# A minibinder for a Flavobacteriaceae lipocalin-like domain-containing protein

Target sequence: MKKLSLLILIAFLTFSCSSSDDNEPEQNQTDPIIAKWQFGTVIYTYDDGSQNTNEPTACDLQSSYTFLANNTIELISLVPDNNNGCEVETVNFQYFNWSKVEDGKYRIVSKNPNEPEEVDIKNVTFESNKMIWAKIIDNPQTNVTKIENYFTRQN

Starting binder sequence: MEVIFESGAYSSEETIEASEPLSDEEERAYRRAFYAAQRLAQRRLENPDPDEYLGPGVLFSEPLSVDGLNVEATATLEPDGILRVRLVELD

All structures and outcomes below reflect a model's prediction of the interface, and none comes from an experiment.

## The first helix and its flanking loops

The first candidate adds A9S + S11G + E46K + E52P to the starting design and ranks far lower than this parent, the best design so far. The model cannot place it reliably. In the parent, binder Glu46 forms a salt bridge with target Lys122, which lysine would plausibly repel, though the other substitutions may share the blame.

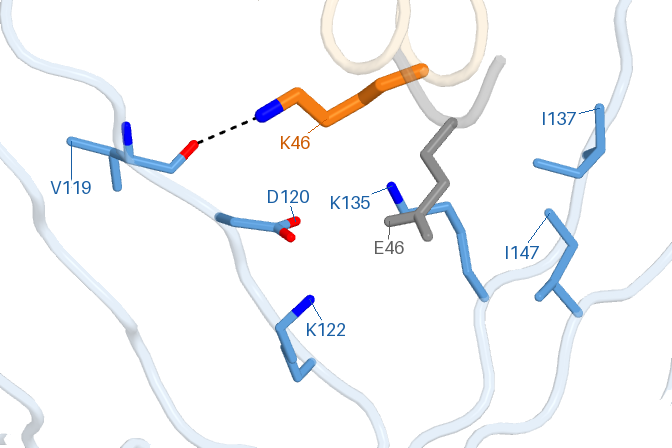
E46K (old side chain gray, new one orange) is shown near the target's Asp120, Lys122 and Lys135 (blue). Throughout, dashed lines are the polar contacts of just the one model drawn; the text follows the consensus of the predictions, so the two can differ.

With R39S + L54M, predicted affinity is much lower. Binder Arg39 gives up its salt bridge to target Glu89, and in a shifted pose the serine lies against target Leu9. Binder Met54 finds no lasting partner. Losing a charge pair may contribute to the displacement.

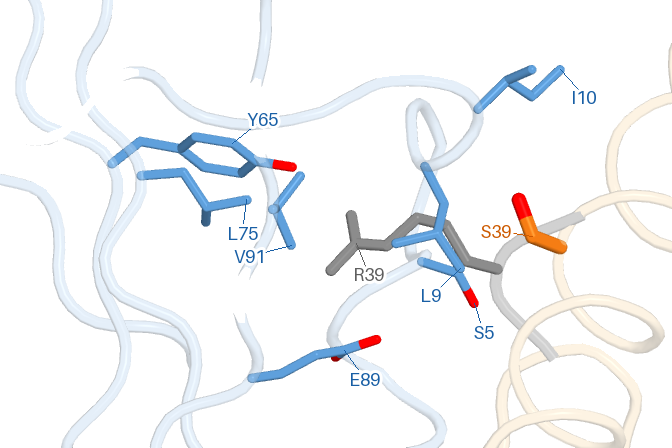
R39S is shown with target Leu9, Glu89 and Val91.

E13H + P48R is predicted to be strongly deleterious. The parent's Glu13 rests on target Thr57 and its Pro48 on target Asn139, but the candidate has no trustworthy pose. Replacing a rigid proline may loosen the loop after helix 1.

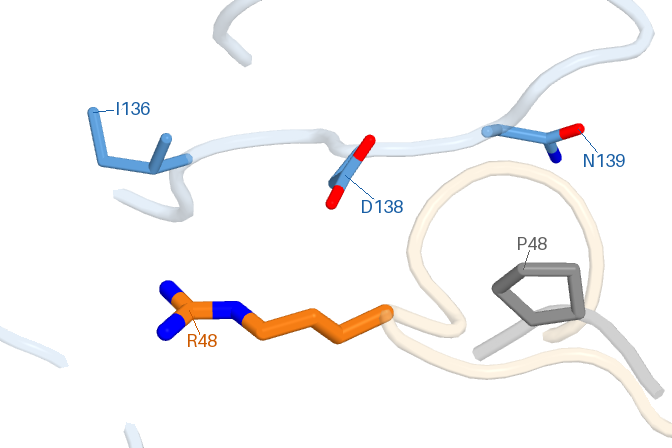
P48R, overlaid on the parent's pose, appears beside target Asp138 and Asn139.

R39H + R43N + E46R + P56D is far less likely to bind, by the model, and its placement is uncertain. It removes the binder side chains that pair with target Glu89, Glu118 and Lys122, suggesting that the helix relies on matching charges.

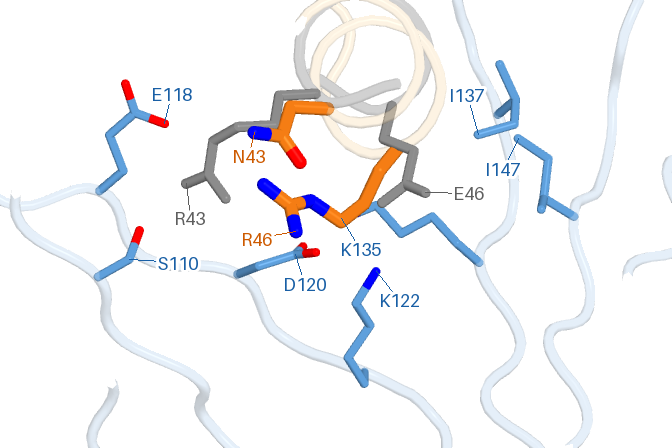
E46R and R43N are overlaid on the parent's pose near target Ser110, Glu118 and Lys122.

S12G + Y35Q + V58K + L77A also ranks far lower, without a convincing pose. Glycine lacks the hydroxyl of binder Ser12, which hydrogen-bonds to target Thr57. Glutamine lacks the broad ring that binder Tyr35 lays on target Val79 and Glu89. Either loss could matter.

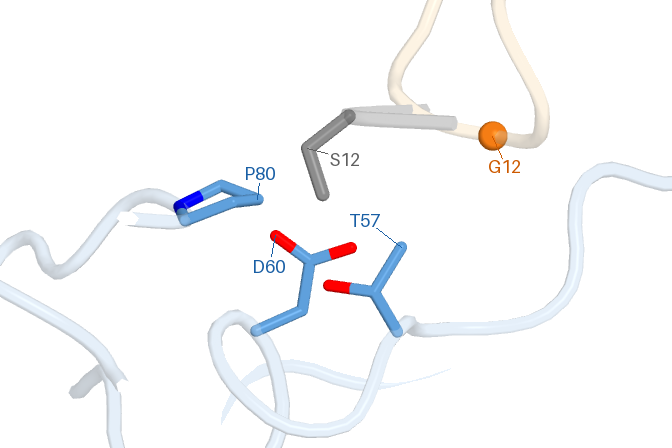
S12G, overlaid on the parent's pose, is shown with target Thr57 and Asp60.

For L45W + E46D, predicted affinity falls sharply, and again no dependable pose emerges. Binder Leu45 fits against target Ile137 and Ile147, where tryptophan may be too bulky. Aspartate keeps the charge at binder position 46 but may be too short to reach target Lys122.

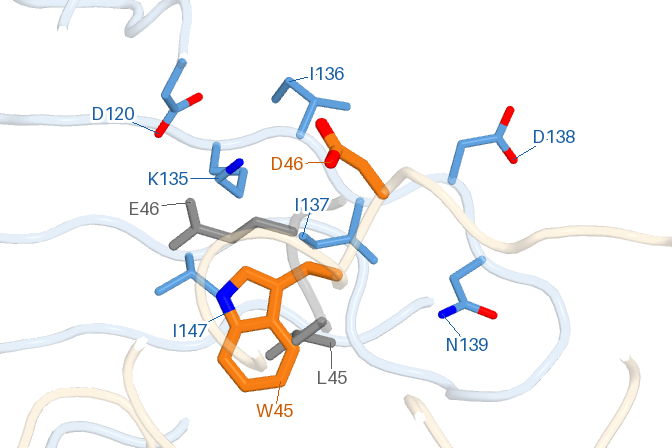
L45W and E46D appear with target Asp120, Lys135, Ile137 and Ile147.

## Around the target's Tyr44, Glu89 and Gln141

R39Y + G81L ranks plainly lower. Binder Tyr39 only grazes target Glu118, and the Glu89 salt bridge is gone. Binder Leu81 packs against target Tyr44, Val144 and Ile147, but loses glycine's backbone hydrogen bonds to Tyr44 and Tyr46. The pose moves, so the added hydrophobic contact may come at the expense of fit.

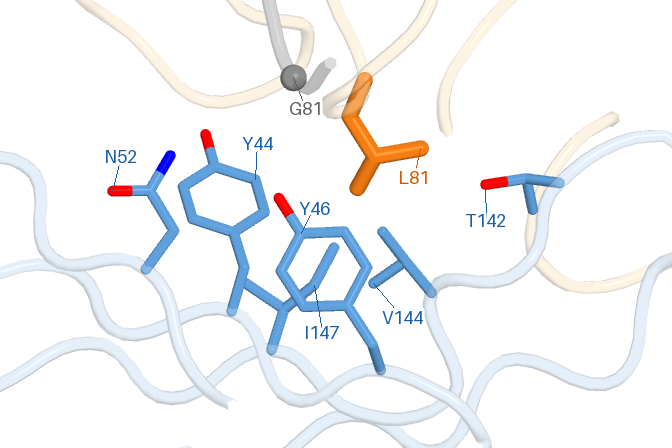
G81L is shown among target Tyr44, Tyr46, Val144 and Ile147.

The model finds R39Q + E52M far less likely to bind. Binder Met52 retains the backbone hydrogen bond to target Gln141, while the uncharged Gln39 hardly reaches target Glu89. The lost positive charge is the likelier cause, although it is never tested alone.

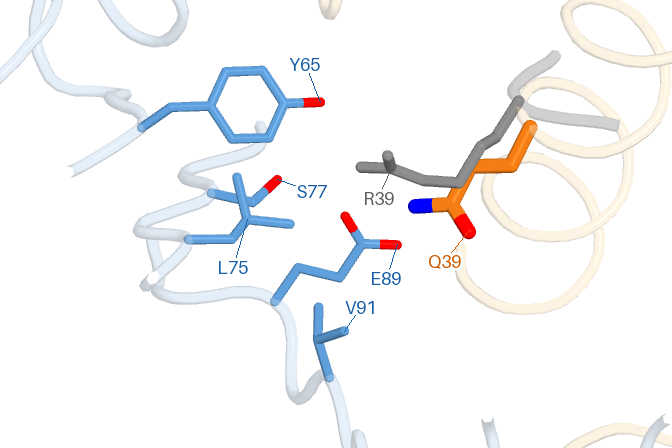
R39Q appears near target Glu89 and Val91.

G8Q + A9I + R32L + T76V is predicted to be about neutral and is not kept. Binder Gln8, Ile9 and Leu32 now pack against target Asn54, Tyr44 and Val91, respectively, while Val76 stays clear of the target. These positions tolerate change, but the extra packing brings no evident net gain.

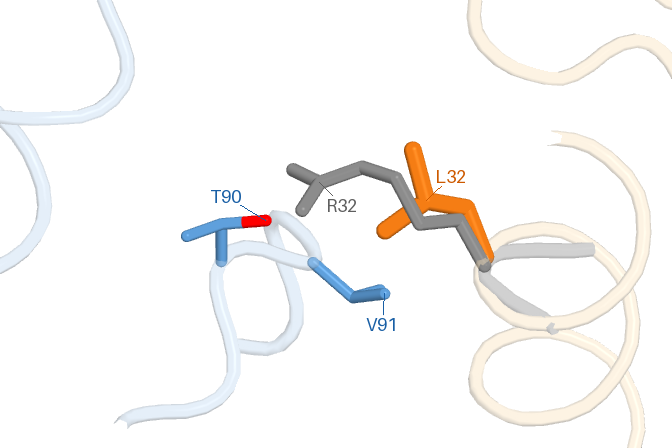
R32L is shown by target Thr90 and Val91, with the parent overlaid on the new pose.

Predicted affinity is much lower for Y35K + Y53W + G57E + G81A. Binder Trp53 still leans on target Gln141, but the pose shifts and Lys35 and Glu57 lose touch with the target. Binder Ala81 merely brushes target Asn143. Both replaced glycines made backbone hydrogen bonds, so side chains there may hinder a close approach.

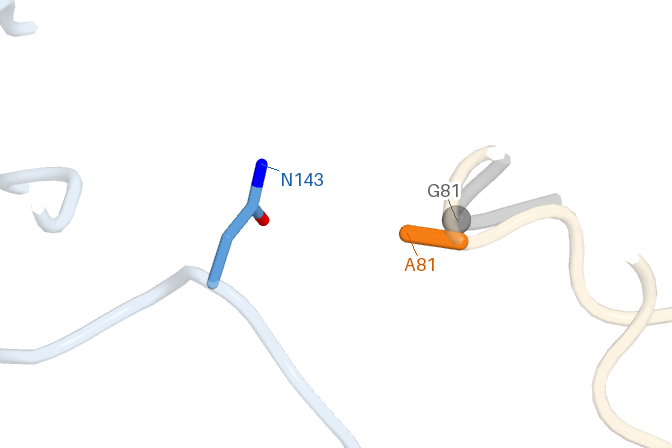
G81A appears near target Asn143, with the parent overlaid on the new pose.

Y35F + N47I + D67Q + P79A proves strongly deleterious in the prediction. Binder Phe35 preserves the packing on target Val79 and Glu89, and the other positions had little or no contact to lose. The contacts do not explain this result.

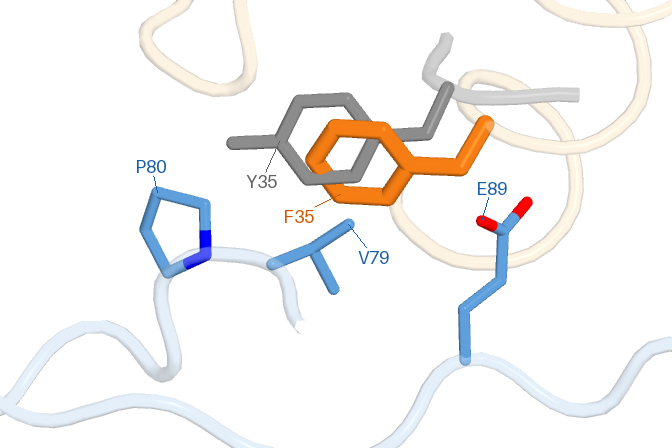
Y35F is shown with target Val79, Pro80 and Glu89.

## The loop at binder positions 7–12 and the face of helix 1

S7G + G8N ranks higher and becomes the parent. Where glycine scarcely met the target, binder Asn8 packs on and hydrogen-bonds to target Asn54. Binder Tyr10 also gains packing on target Tyr44. The new hydrogen bond may be what the earlier Gln8 lacked, though Gly7, which has no steady contact, could help by letting the loop bend.

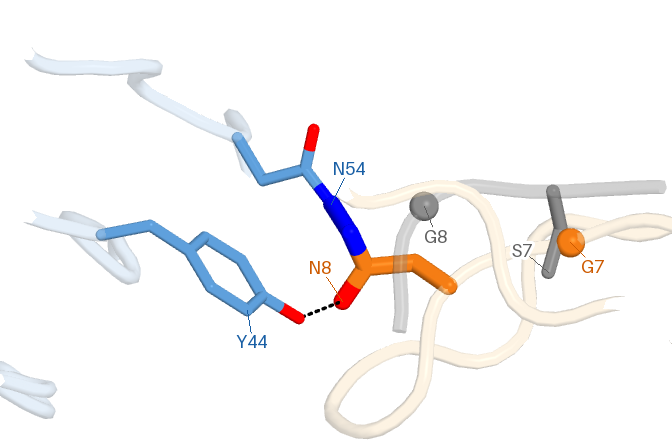
G8N and S7G are shown near target Tyr44 and Asn54.

Against this parent, S12D + R31M has far lower predicted affinity. Binder Ser12 was hydrogen-bonding to target Thr57 and Asp60. Aspartate keeps the Thr57 bond but brings a negative charge next to Asp60, a likely repulsion. Binder Met31 loses arginine's hydrogen bond to target Asn82 and, in an altered pose, lies against target Leu4.

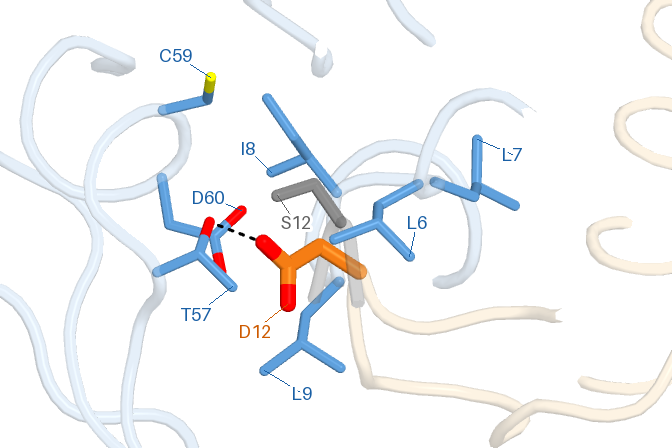
S12D appears with target Leu6, Thr57 and Asp60.

R32M + L40R is predicted to be beneficial, and both substitutions are carried forward. Neither position had a steady contact in the parent. Now binder Met32 lies along target Glu87 and Glu89, and binder Arg40 forms a salt bridge with target Glu115. Binder Arg31 also pairs with target Glu87. This acidic surface seems to suit well-placed arginines, though the two substitutions cannot be credited separately.

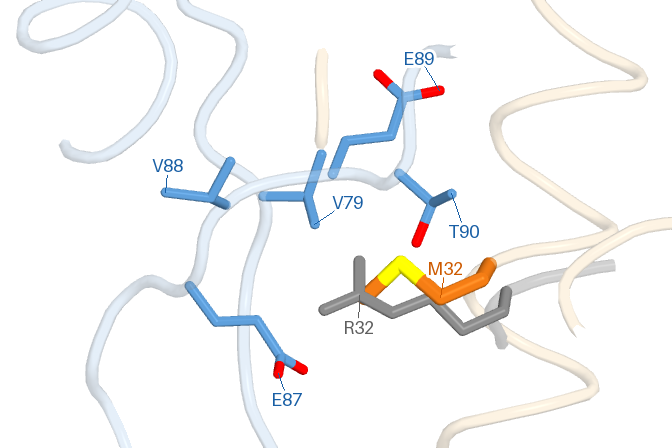
R32M is shown beside target Val79, Glu87 and Glu89.

E14A + I16M + E27A + V58I is more likely to bind, by the model, and becomes the next parent. The substituted positions have little or no target contact before or after, so the effect is probably indirect. Removing glutamates may ease the approach to an acidic target. Elsewhere, binder Ala9 and Tyr35 gain backbone hydrogen bonds to target Tyr44 and Asn92, and Met32 moves from target Glu87 toward Val91. Binder Arg39 loses its salt bridge to target Glu89, so that particular pairing appears dispensable.

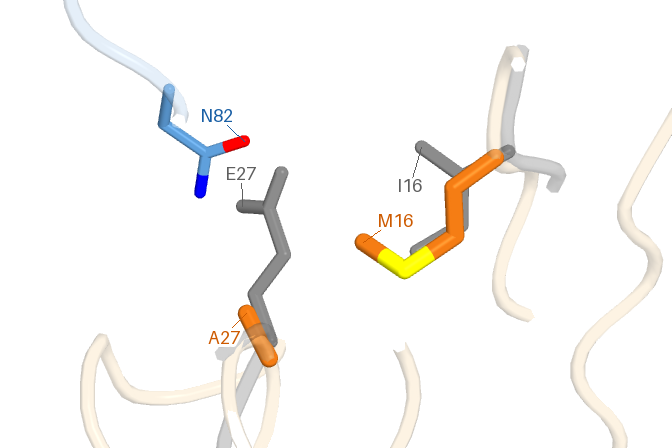
E27A and I16M are shown, along with target Asn82.

Y10F + S12N ranks far lower. Binder Phe10 keeps the packing on target Val42, Tyr44 and Ile147. Binder Asn12 rests on target Val79 and Pro80 but loses serine's hydrogen bonds to Thr57 and Asp60. That loss is the likelier cause, and the return of the salt bridge from binder Arg39 to target Glu89 does not offset it.

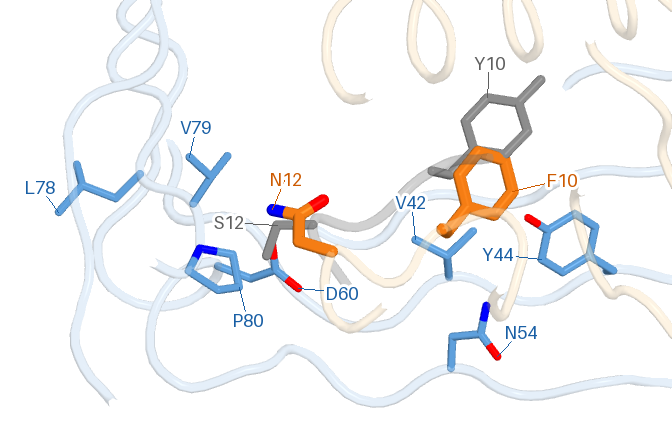
S12N and Y10F appear with target Val42, Tyr44, Asp60 and Val79.

## The interface as a whole

The best design carries S7G + G8N + E14A + I16M + E27A + R32M + L40R + V58I. It ranks far higher than the start, and its interface is predicted with confidence.

Final binder sequence: MEVIFEGNAYSSEATMEASEPLSDEEARAYRMAFYAAQRRAQRRLENPDPDEYLGPGILFSEPLSVDGLNVEATATLEPDGILRVRLVELD

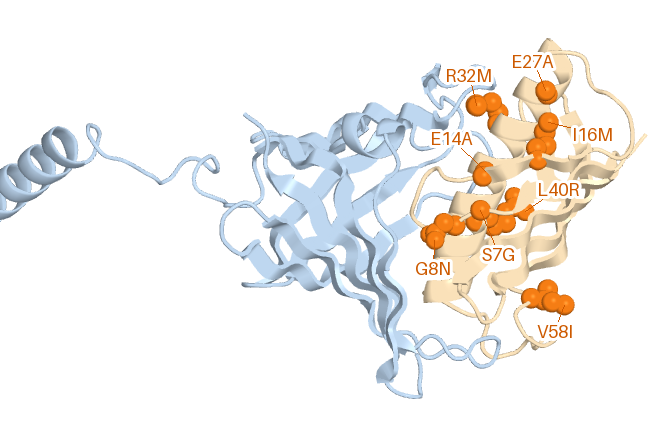
The final complex shows the target in pale blue, the binder in pale orange and the side chains that differ from the start as orange spheres.

Every candidate combines substitutions, so preferences at single positions are inferences. In the binder's early loop, the predictions favor small polar side chains around an aromatic ring. Asn8 hydrogen-bonds to target Tyr44 and Asn54, Tyr10 covers target Val42, Tyr44 and Ile147, and Ser12 hydrogen-bonds to target Thr57 and Asp60.

Along helix 1, they favor positive charge facing the target's glutamates: binder Arg28 and Arg31 by Glu87, Arg40 and Arg43 by Glu115, and Arg39 and Arg43 by Glu118. Binder Met32 and Tyr35 supply packing across target Val79, Glu89 and Val91. At the helix end, the favored side chains are a medium-sized hydrophobe, Leu45, against target Ile137 and a long acid, Glu46, reaching target Lys122. Backbone hydrogen bonds from binder Arg44 and Leu45 to target Asn139, and from binder Glu52 and Gly57 to target Gln141, hold the adjoining target loop.

The predictions argue against replacing binder Ser12, Tyr35, Arg39 or Glu46, or adding side chains at Gly57 and Gly81, since every candidate that does so ranks lower. They also discourage placing an acid beside target Asp60. The gains come from changing positions that had little contact while leaving the established interface residues in place.